How does a protein grip a surface that mixes charged groups with broad aromatic rings? Charges need partners to repay the water they shed, while rings favor close packing. A site on the phage gp6-like head-tail connector protein poses this problem, and the binder here is a nanobody (VHH). All structures and binding outcomes below are computed predictions, not laboratory measurements.

Target sequence: MDEQTLQQLLSDLKDRLRITWNEEDEYLKKLIQRSETYLSELTNASFDFSKEEWPKEILLERCRYVYNNAGDEFERNFQHELSRLILHVAIGKVGVIRGGETVSGDVQ

Starting nanobody: EVQLVESGGGLVQAGESLRLSCAASGSISSIFLMGWYRQPPGKQREGVAAIKSSGRASYAESVKGRFAISKANAKNTVYLQMNSLRPEDTAVYYCKVIDDDDVYWGQGTQVTVSS

This is the structural model for those sequences.
């Protein structure tokens, strides 16, 4: 994930968490990166979170749940949506990154 | 694993003060940040104050000048001095610790500020 995208995700996450200070930025960036890894392992794909709103929303919600010590509730509450994301990635309905370029989802 | 024990909550009158404390114990390697969040009735949890290991403190705008966060490094304990309490400060207050890669939350302590 490039730095510009990471900074935008950080800003969006801080708004969701109602954090107005920078003292947690290092931890929040790690949480974003771990949630990126979670989705990558779940879907066997990488996303451009600056372009793909659905993966971005799921990433930010996972961050919020884990930050609030509710990671188990995230999977329970998002089970249907995660299954749909896995399927849509597998059939090429969501844009993913291959070799540094977005593929699938853009071929409409 | 880190355990957080909160104390100091209760029922007070508007304009009074309370002091919350939170002691961290367990497998603590290096505390990066300690802090307090609150969840008012029917609202989202929101940040109140945070203090880094360096002693640098930050506050939500709604509490600046009324609340003071401090810590006792030798005890791995964070305090929140809450002065000039208002009914809108009524919430469950949660202690938070960030230790390297992990966030730990306390169970919460109720603060109720009556008219």
């Amino acid at each position: 994930m490039d730095e510009q995208t990471l900074q935008q995700l950080l800003s969006d996450l801080k708004d969701r968490l109602r954090i107005t200070w920078n003292e947690e930025d290092e931890y929040l960036k790690k949480l974003i990166q771990r949630s990126e890894t979670y989705l990558s392992e779940l879907t066997n794909a990488s996303f451009d979170f600056s372009k793909e709103e659905w993966p971005k929303e799921i990433l930010l919600e996972r961050c919020r749940y884990v930050y609030n010590n509710a990671g188990d509730e995230f999977e329970r509450n998002f089970q249907h949506e995660l299954s749909r994301l896995i399927l849509h990635v597998a059939i090429g309905k969501v844009g993913v990154i291959r070799g540094g370029e977005t593929v699938s989802g853009d071929v409409q | 694993e880190v355990q957080l024990v909160e104390s100091g909550g209760g029922l007070v009158q508007a304009g009074e003060s309370l002091r919350l404390s939170c002691a961290a114990s367990g497998s603590i390697s290096s505390i990066f940040l300690m802090g307090w969040y609150r969840q008012p009735p029917g609202k989202q949890r929101e940040g109140v104050a945070a203090i880094k290991s360096s002693g640098r403190a930050s506050y939500a705008e709604s509490v600046k000048g009324r609340f003071a966060i401090s810590k006792a490094n030798a005890k791995n304990t964070v305090y929140l001095q809450m002065n000039s309490l208002r009914p809108e400060d009524t919430a469950v207050y949660y202690c938070k610790v960030i230790d390297d890669d992990d966030v730990y939350w306390g169970q919460g302590t109720q603060v109720t500020v009556s008219s």

Numbering runs sequentially along each chain, not by an antibody scheme. Every swap is in the binder, and each variant is built on and compared with the incumbent, the best design so far.

## Positions 58 and 103

Q: Is Ser58→Arg + Val103→His a stronger binder than the starting design?

A: Yes, it is predicted to be stronger. In CDR2, Ser58 hydrogen-bonds to target Glu23 and rests against target Trp21. Arginine keeps the ring contact and forms a salt bridge with Glu23, plausibly a better match for that charge. In CDR3, histidine lies against target Tyr27, as valine does. Neither swap can take sole credit, and both enter the incumbent.

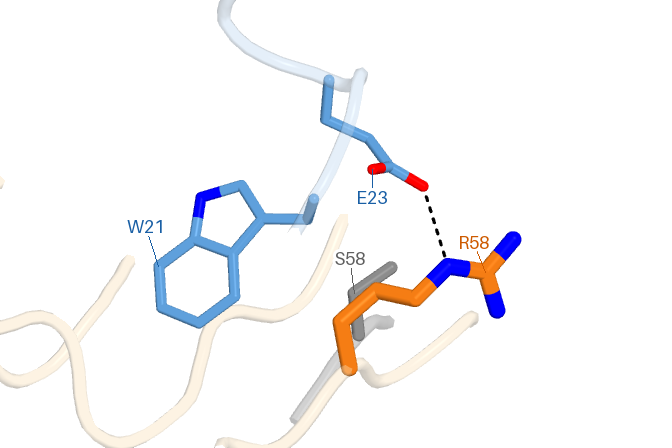
Ser58→Arg beside target Trp21 and Glu23, with the old side chain gray, the new one orange and target residues blue. The close-ups each come from a single predicted structure, whose polar contacts are dashed; the description keeps to bonds found in a majority of the models.

## Positions 33, 101 and 103

Q: Does Leu33→Phe + Asp101→Asn + His103→Tyr compromise recognition of the target?

A: Yes, predicted recognition suffers. In the incumbent, CDR1's Leu33 touches target Glu23, while CDR3's Asp101 grazes target Lys30 and His103 meets target Tyr27. The variant has no reliable placement, so the larger side chains and the lost charge all remain suspects.

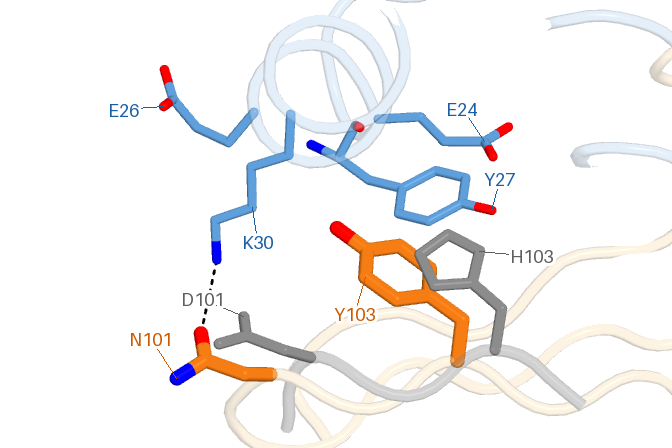
His103→Tyr + Asp101→Asn near target Glu24, Tyr27 and Lys30.

## Position 33

Q: Does binding rise after Leu33→Ala?

A: No, predicted binding falls sharply. Leucine sits against target Glu23, whereas with alanine the complex has no dependable arrangement. A methyl group is probably too short to fill leucine's space.

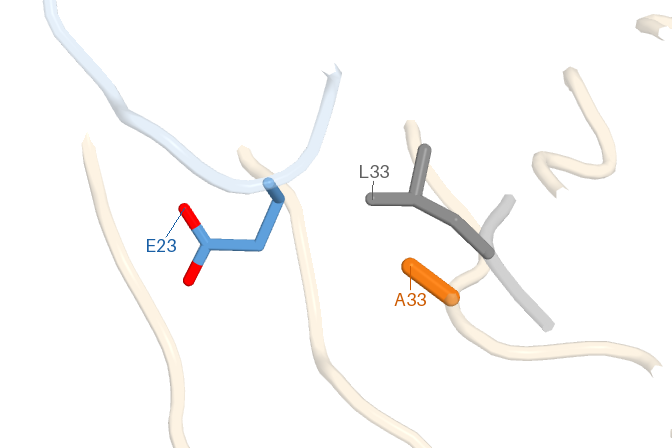
Leu33→Ala beside target Glu23.

## Position 101

Q: Does Asp101→Tyr make the nanobody bind better?

A: No, it is predicted to bind far worse. Tyrosine removes a negative charge near target Lys30, and the binding geometry becomes uncertain. Yet the aspartate only brushes that lysine, so the contacts do not explain so large a loss.

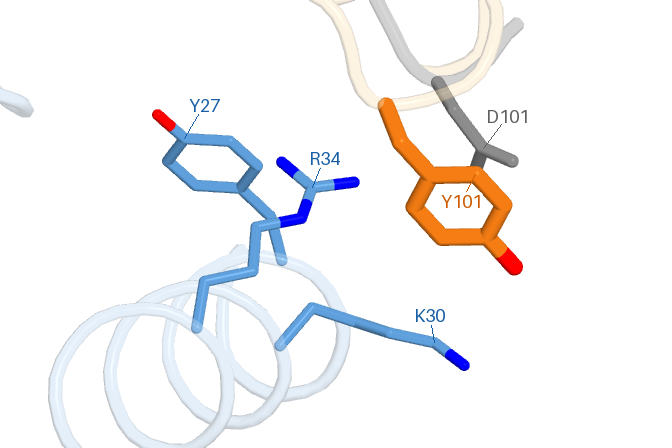
Asp101→Tyr near target Tyr27, Lys30 and Arg34.

## Positions 32, 59 and 96

Q: Does Phe32→Ile + Tyr59→Phe + Lys96→Pro gain or lose affinity?

A: It loses predicted affinity, and no clear pose emerges. CDR1's Phe32 and CDR2's Tyr59 only skim target Glu23 and Thr20, respectively. CDR3's Lys96 forms a salt bridge with target Glu24 and a hydrogen bond with target Tyr67. Proline can make neither and may distort the backbone, though its effect is not isolated.

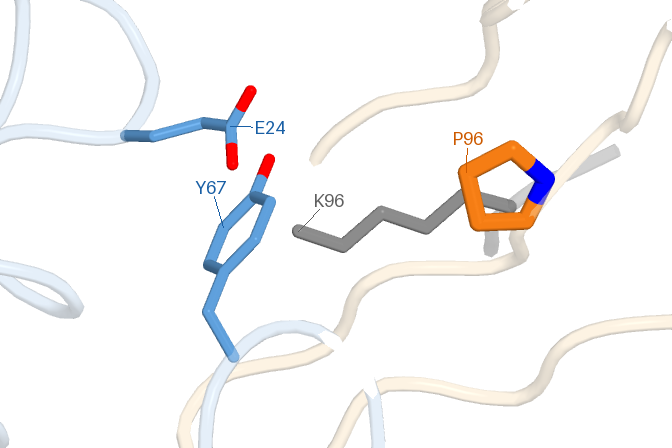
Lys96→Pro beside target Glu24 and Tyr67.

## Positions 57 and 103

Q: If only improved binding counts, does Ala57→Thr + His103→Val qualify?

A: It doesn't; predicted binding drops steeply, leaving the pose unresolved. CDR2's Ala57 has no lasting target contact, while His103 lies against target Tyr27. Histidine may suit that ring better than valine does, but the branched threonine could also disturb CDR2.

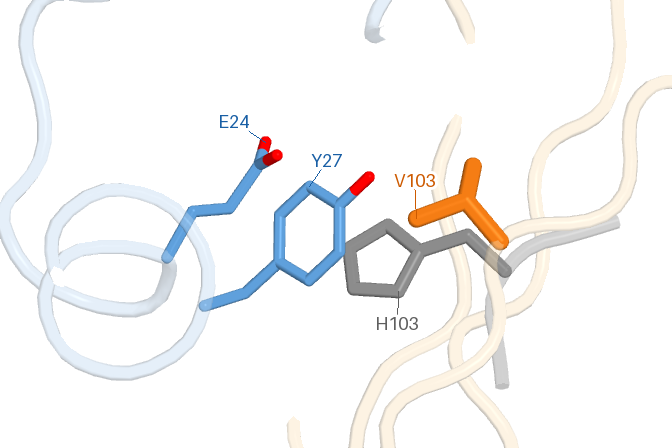
His103→Val near target Glu24 and Tyr27.

## Position 102

Q: Is the Asp102→Ser variant a stronger binder than the incumbent?

A: No, the two are predicted to be about equivalent. Neither side chain at this CDR3 position steadily engages the target, which probably explains the tolerance. Binder Tyr37 loses a contact with target Ile19, and the incumbent stays.

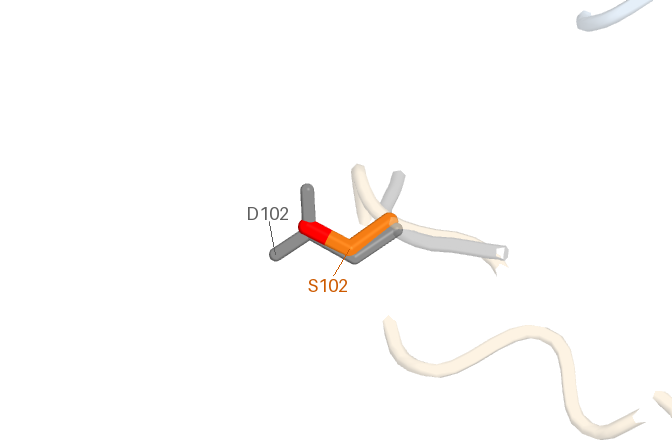
Asp102→Ser, with no target residue close enough to draw.

## Position 96

Q: Does Lys96→Ala compromise recognition?

A: No, predicted recognition improves. Alanine gives up lysine's bonds to target Glu24 and Tyr67. Elsewhere, binder Leu33 gains contact with Glu24, and framework Gln44 touches target Arg18 and hydrogen-bonds to the backbone of target Arg16, though binder Arg45 leaves target Asn68. The interface may be settling differently in a way that outweighs the lost bonds. Ala96 joins the incumbent.

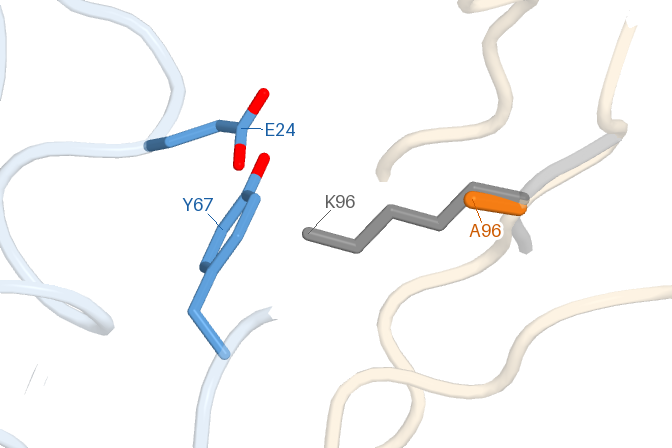
Lys96→Ala beside target Glu24 and Tyr67.

## Position 33 again

Q: Does binding rise after Leu33→His?

A: No, modelled binding falls a long way. Leucine now contacts both target Glu23 and Glu24, but histidine yields no trustworthy pose. Acidic neighbors might seem to invite a polar ring, yet leucine's nonpolar shape apparently matters more.

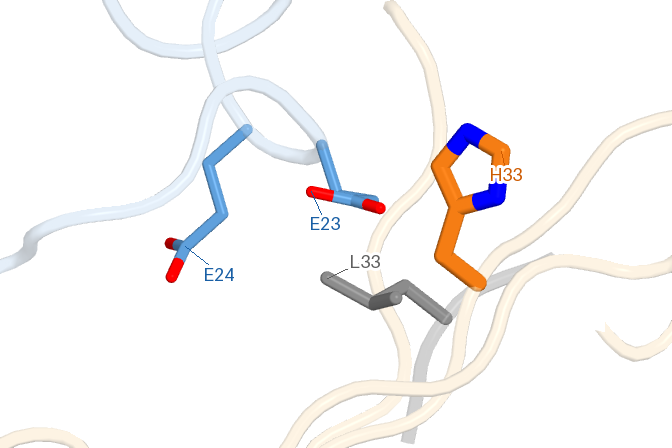
Leu33→His beside target Glu23 and Glu24.

## Position 101 again

Q: With Ala96 in place, does Asp101→Tyr make the nanobody bind better?

A: No, predicted binding stays about the same. Here aspartate forms a salt bridge with target Lys30 and a backbone hydrogen bond with target Arg34. Tyrosine trades these for packing against Lys30, perhaps an even exchange. The swap is not kept, but its contrast with the earlier loss shows how much background can matter.

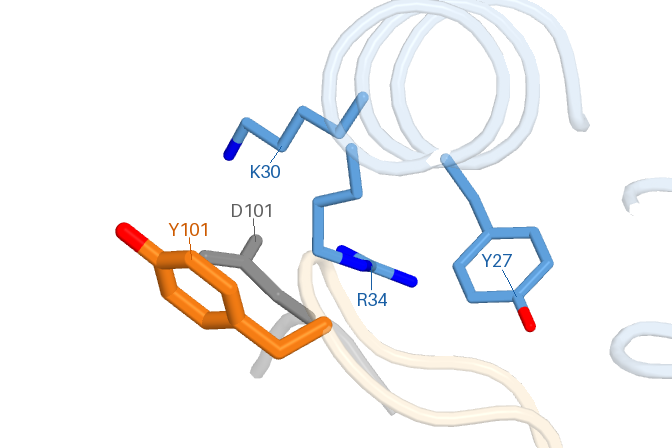
Asp101→Tyr near target Tyr27, Lys30 and Arg34.

## Positions 52, 96 and 98

Q: Does Lys52→Arg + Ala96→Lys + Ile98→Asn gain or lose affinity?

A: It gains predicted affinity. In CDR2, Lys52 merely touches target Glu23, while arginine adds a salt bridge. Restored Lys96 pairs with target Glu24 again. In CDR3, Asn98 largely gives up isoleucine's packing on target Glu24 and Tyr27.

Binder His103 exchanges its hydrogen bond with Glu24 for bonds to Tyr27 and the backbone of target Tyr67. The smaller asparagine may leave room for this rearrangement, though no swap is tested alone. All three carry forward.

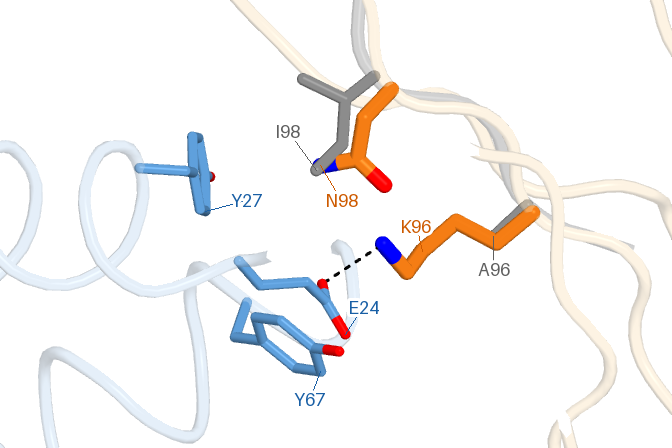
Ile98→Asn + Ala96→Lys near target Glu24, Tyr27 and Tyr67.

## Positions 32, 98 and 103

Q: If only stronger binders are kept, does Phe32→Tyr + Asn98→Asp + His103→Tyr qualify?

A: It doesn't; expected binding plunges, and no credible pose remains. Phe32 and Asn98 touch the target only lightly, but His103 packs and hydrogen-bonds with target Tyr27 and Tyr67. Tyrosine may not fit there, and Asp98 may repel target Glu24.

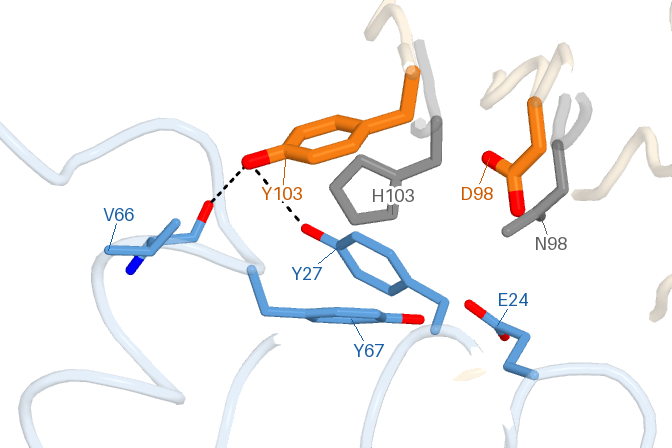
His103→Tyr + Asn98→Asp near target Glu24, Tyr27 and Tyr67.

## Positions 33, 96 and 102

Q: Is Leu33→Asn + Lys96→His + Asp102→Phe a stronger binder than the incumbent?

A: No, it is predicted to be much weaker and cannot be placed with confidence. It replaces the leucine against target Glu23 and Glu24 and the lysine paired with Glu24, and adds bulk where Asp102 grazes target Tyr27. Earlier results make losing Leu33 a plausible cause.

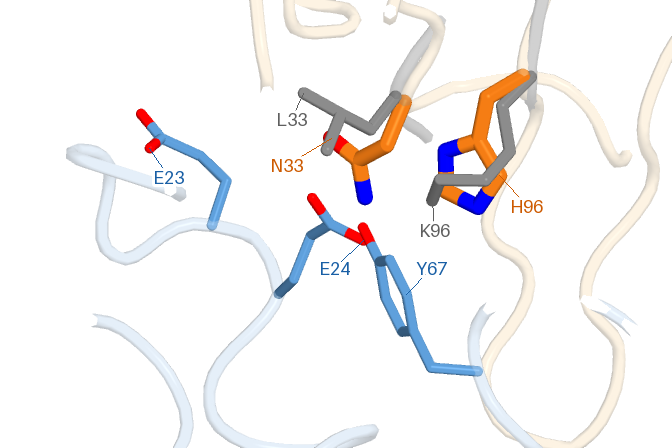
Leu33→Asn + Lys96→His laid onto the earlier design's pose, near target Glu23, Glu24 and Tyr67.

## Position 32

Q: Does Phe32→Trp compromise recognition?

A: Yes, predicted recognition is badly compromised. Both rings only skim target Glu23, and binder Tyr37 even gains a hydrogen bond to target Tyr67. The contacts leave this loss unexplained, though the larger ring might strain CDR1.

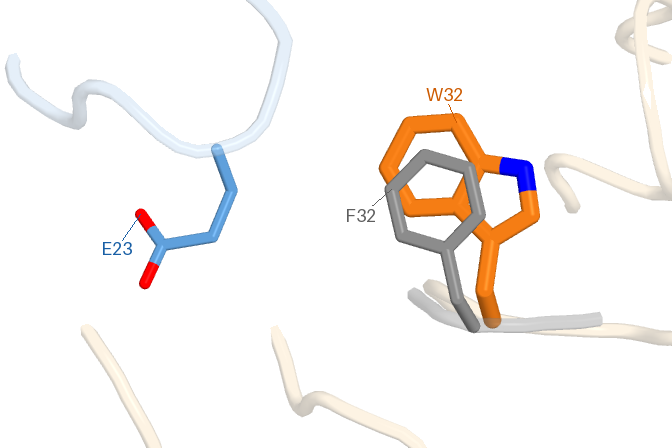
Phe32→Trp near target Glu23.

## Positions 52 and 98

Q: Does binding rise after Arg52→Tyr + Asn98→Asp?

A: No, computed binding falls heavily, with no settled arrangement. Tyrosine cannot keep arginine's salt bridge to target Glu23, and aspartate adds negative charge near target Glu24. Either could hurt on this acidic patch.

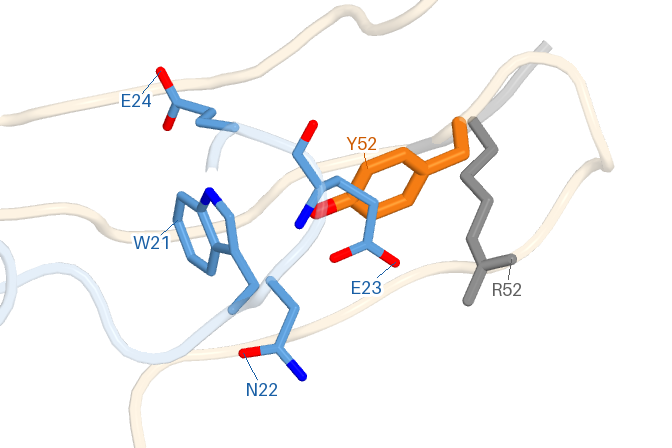
Arg52→Tyr laid onto the earlier design's pose, near target Trp21, Glu23 and Glu24.

## Positions 33 and 52

Q: Does Leu33→Arg + Arg52→Asn make the nanobody bind better?

A: No, it is predicted to bind much worse, and its pose is doubtful. The swaps remove both leucine's packing on target Glu23 and Glu24 and Arg52's salt bridge to Glu23. Net charge is unchanged, which suggests that shape and the placement of charge matter.

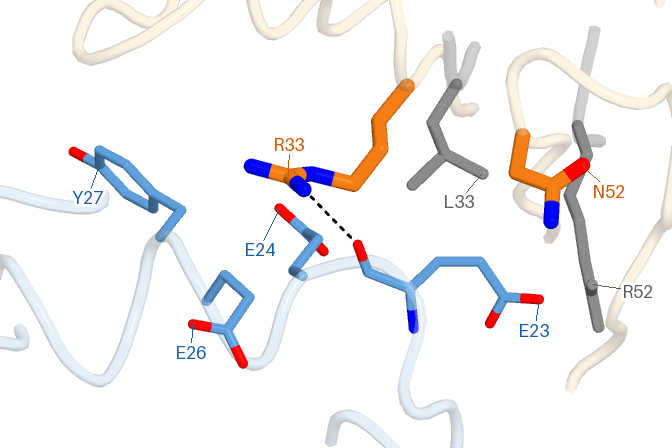
Leu33→Arg + Arg52→Asn near target Glu23, Glu24 and Tyr27.

## Positions 50, 58 and 102

Q: Does Ala50→Tyr + Arg58→Lys + Asp102→Phe gain or lose affinity?

A: It loses much of its predicted affinity and lacks a convincing pose. CDR2's small Ala50 sits against target Trp21, where tyrosine may crowd the ring. Lysine keeps Arg58's charge for target Glu23 but lacks its flat end group for packing on Trp21. Phe102 adds bulk near target Tyr27, and the three effects cannot be separated.

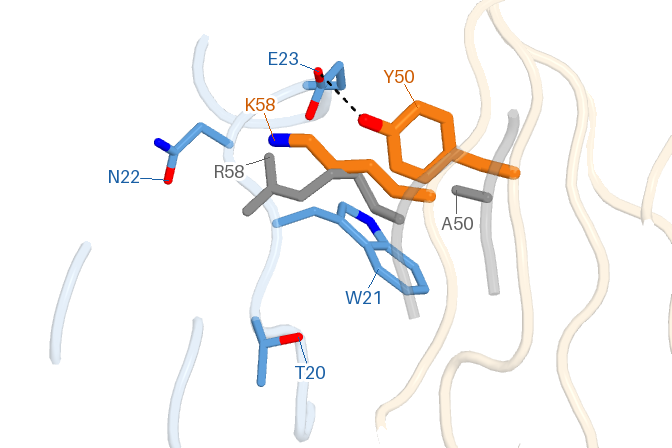
Arg58→Lys + Ala50→Tyr near target Thr20, Trp21 and Glu23.

## What this target wants

The best design carries Lys52→Arg + Ser58→Arg + Ile98→Asn + Val103→His. It is predicted to bind far better than the start, with a confidently modelled interface.

Final nanobody: EVQLVESGGGLVQAGESLRLSCAASGSISSIFLMGWYRQPPGKQREGVAAIRSSGRARYAESVKGRFAISKANAKNTVYLQMNSLRPEDTAVYYCKVNDDDDHYWGQGTQVTVSS

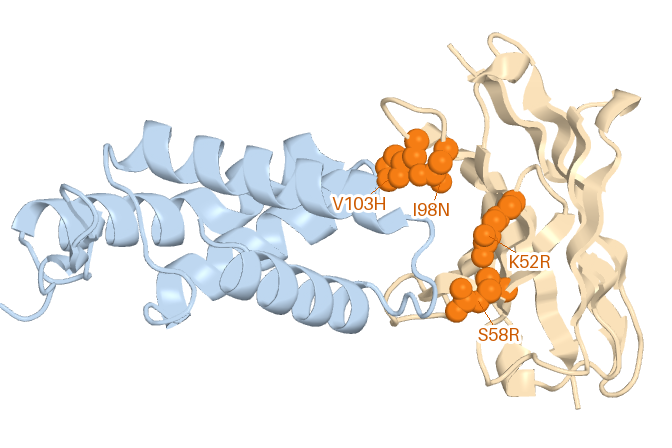
The whole final complex, with the target pale blue, the binder pale orange and side chains that differ from the start as orange spheres.

The predictions favor positive charge placed precisely at the target's acidic pair: binder Arg52 and Arg58 at Glu23, with nonpolar Leu33 against both glutamates. Lys96 pairs with Glu24 in the best design, though alanine is preferred in an earlier background.

The target's rings take close packing. Trp21 meets binder Tyr37, small Ala50 and Arg58, while Tyr27 and Tyr67 meet His103, a compact ring that also forms hydrogen bonds. The framework, never swapped here, contributes too: binder Gln44 bonds to target Arg16 and Arg64, Glu46 and Gly47 hold target Arg18, and Trp105 lies against target Tyr67 and Asn68.

The clearest things to avoid are alanine or histidine at binder position 33 and tryptophan at 32. Aspartate at 98, tyrosine at 50 or 103, and removal of Arg52 also look unfavorable, but only from combined swaps. Position 102 tolerates serine, while tyrosine at 101 is neutral or costly depending on the rest of the design.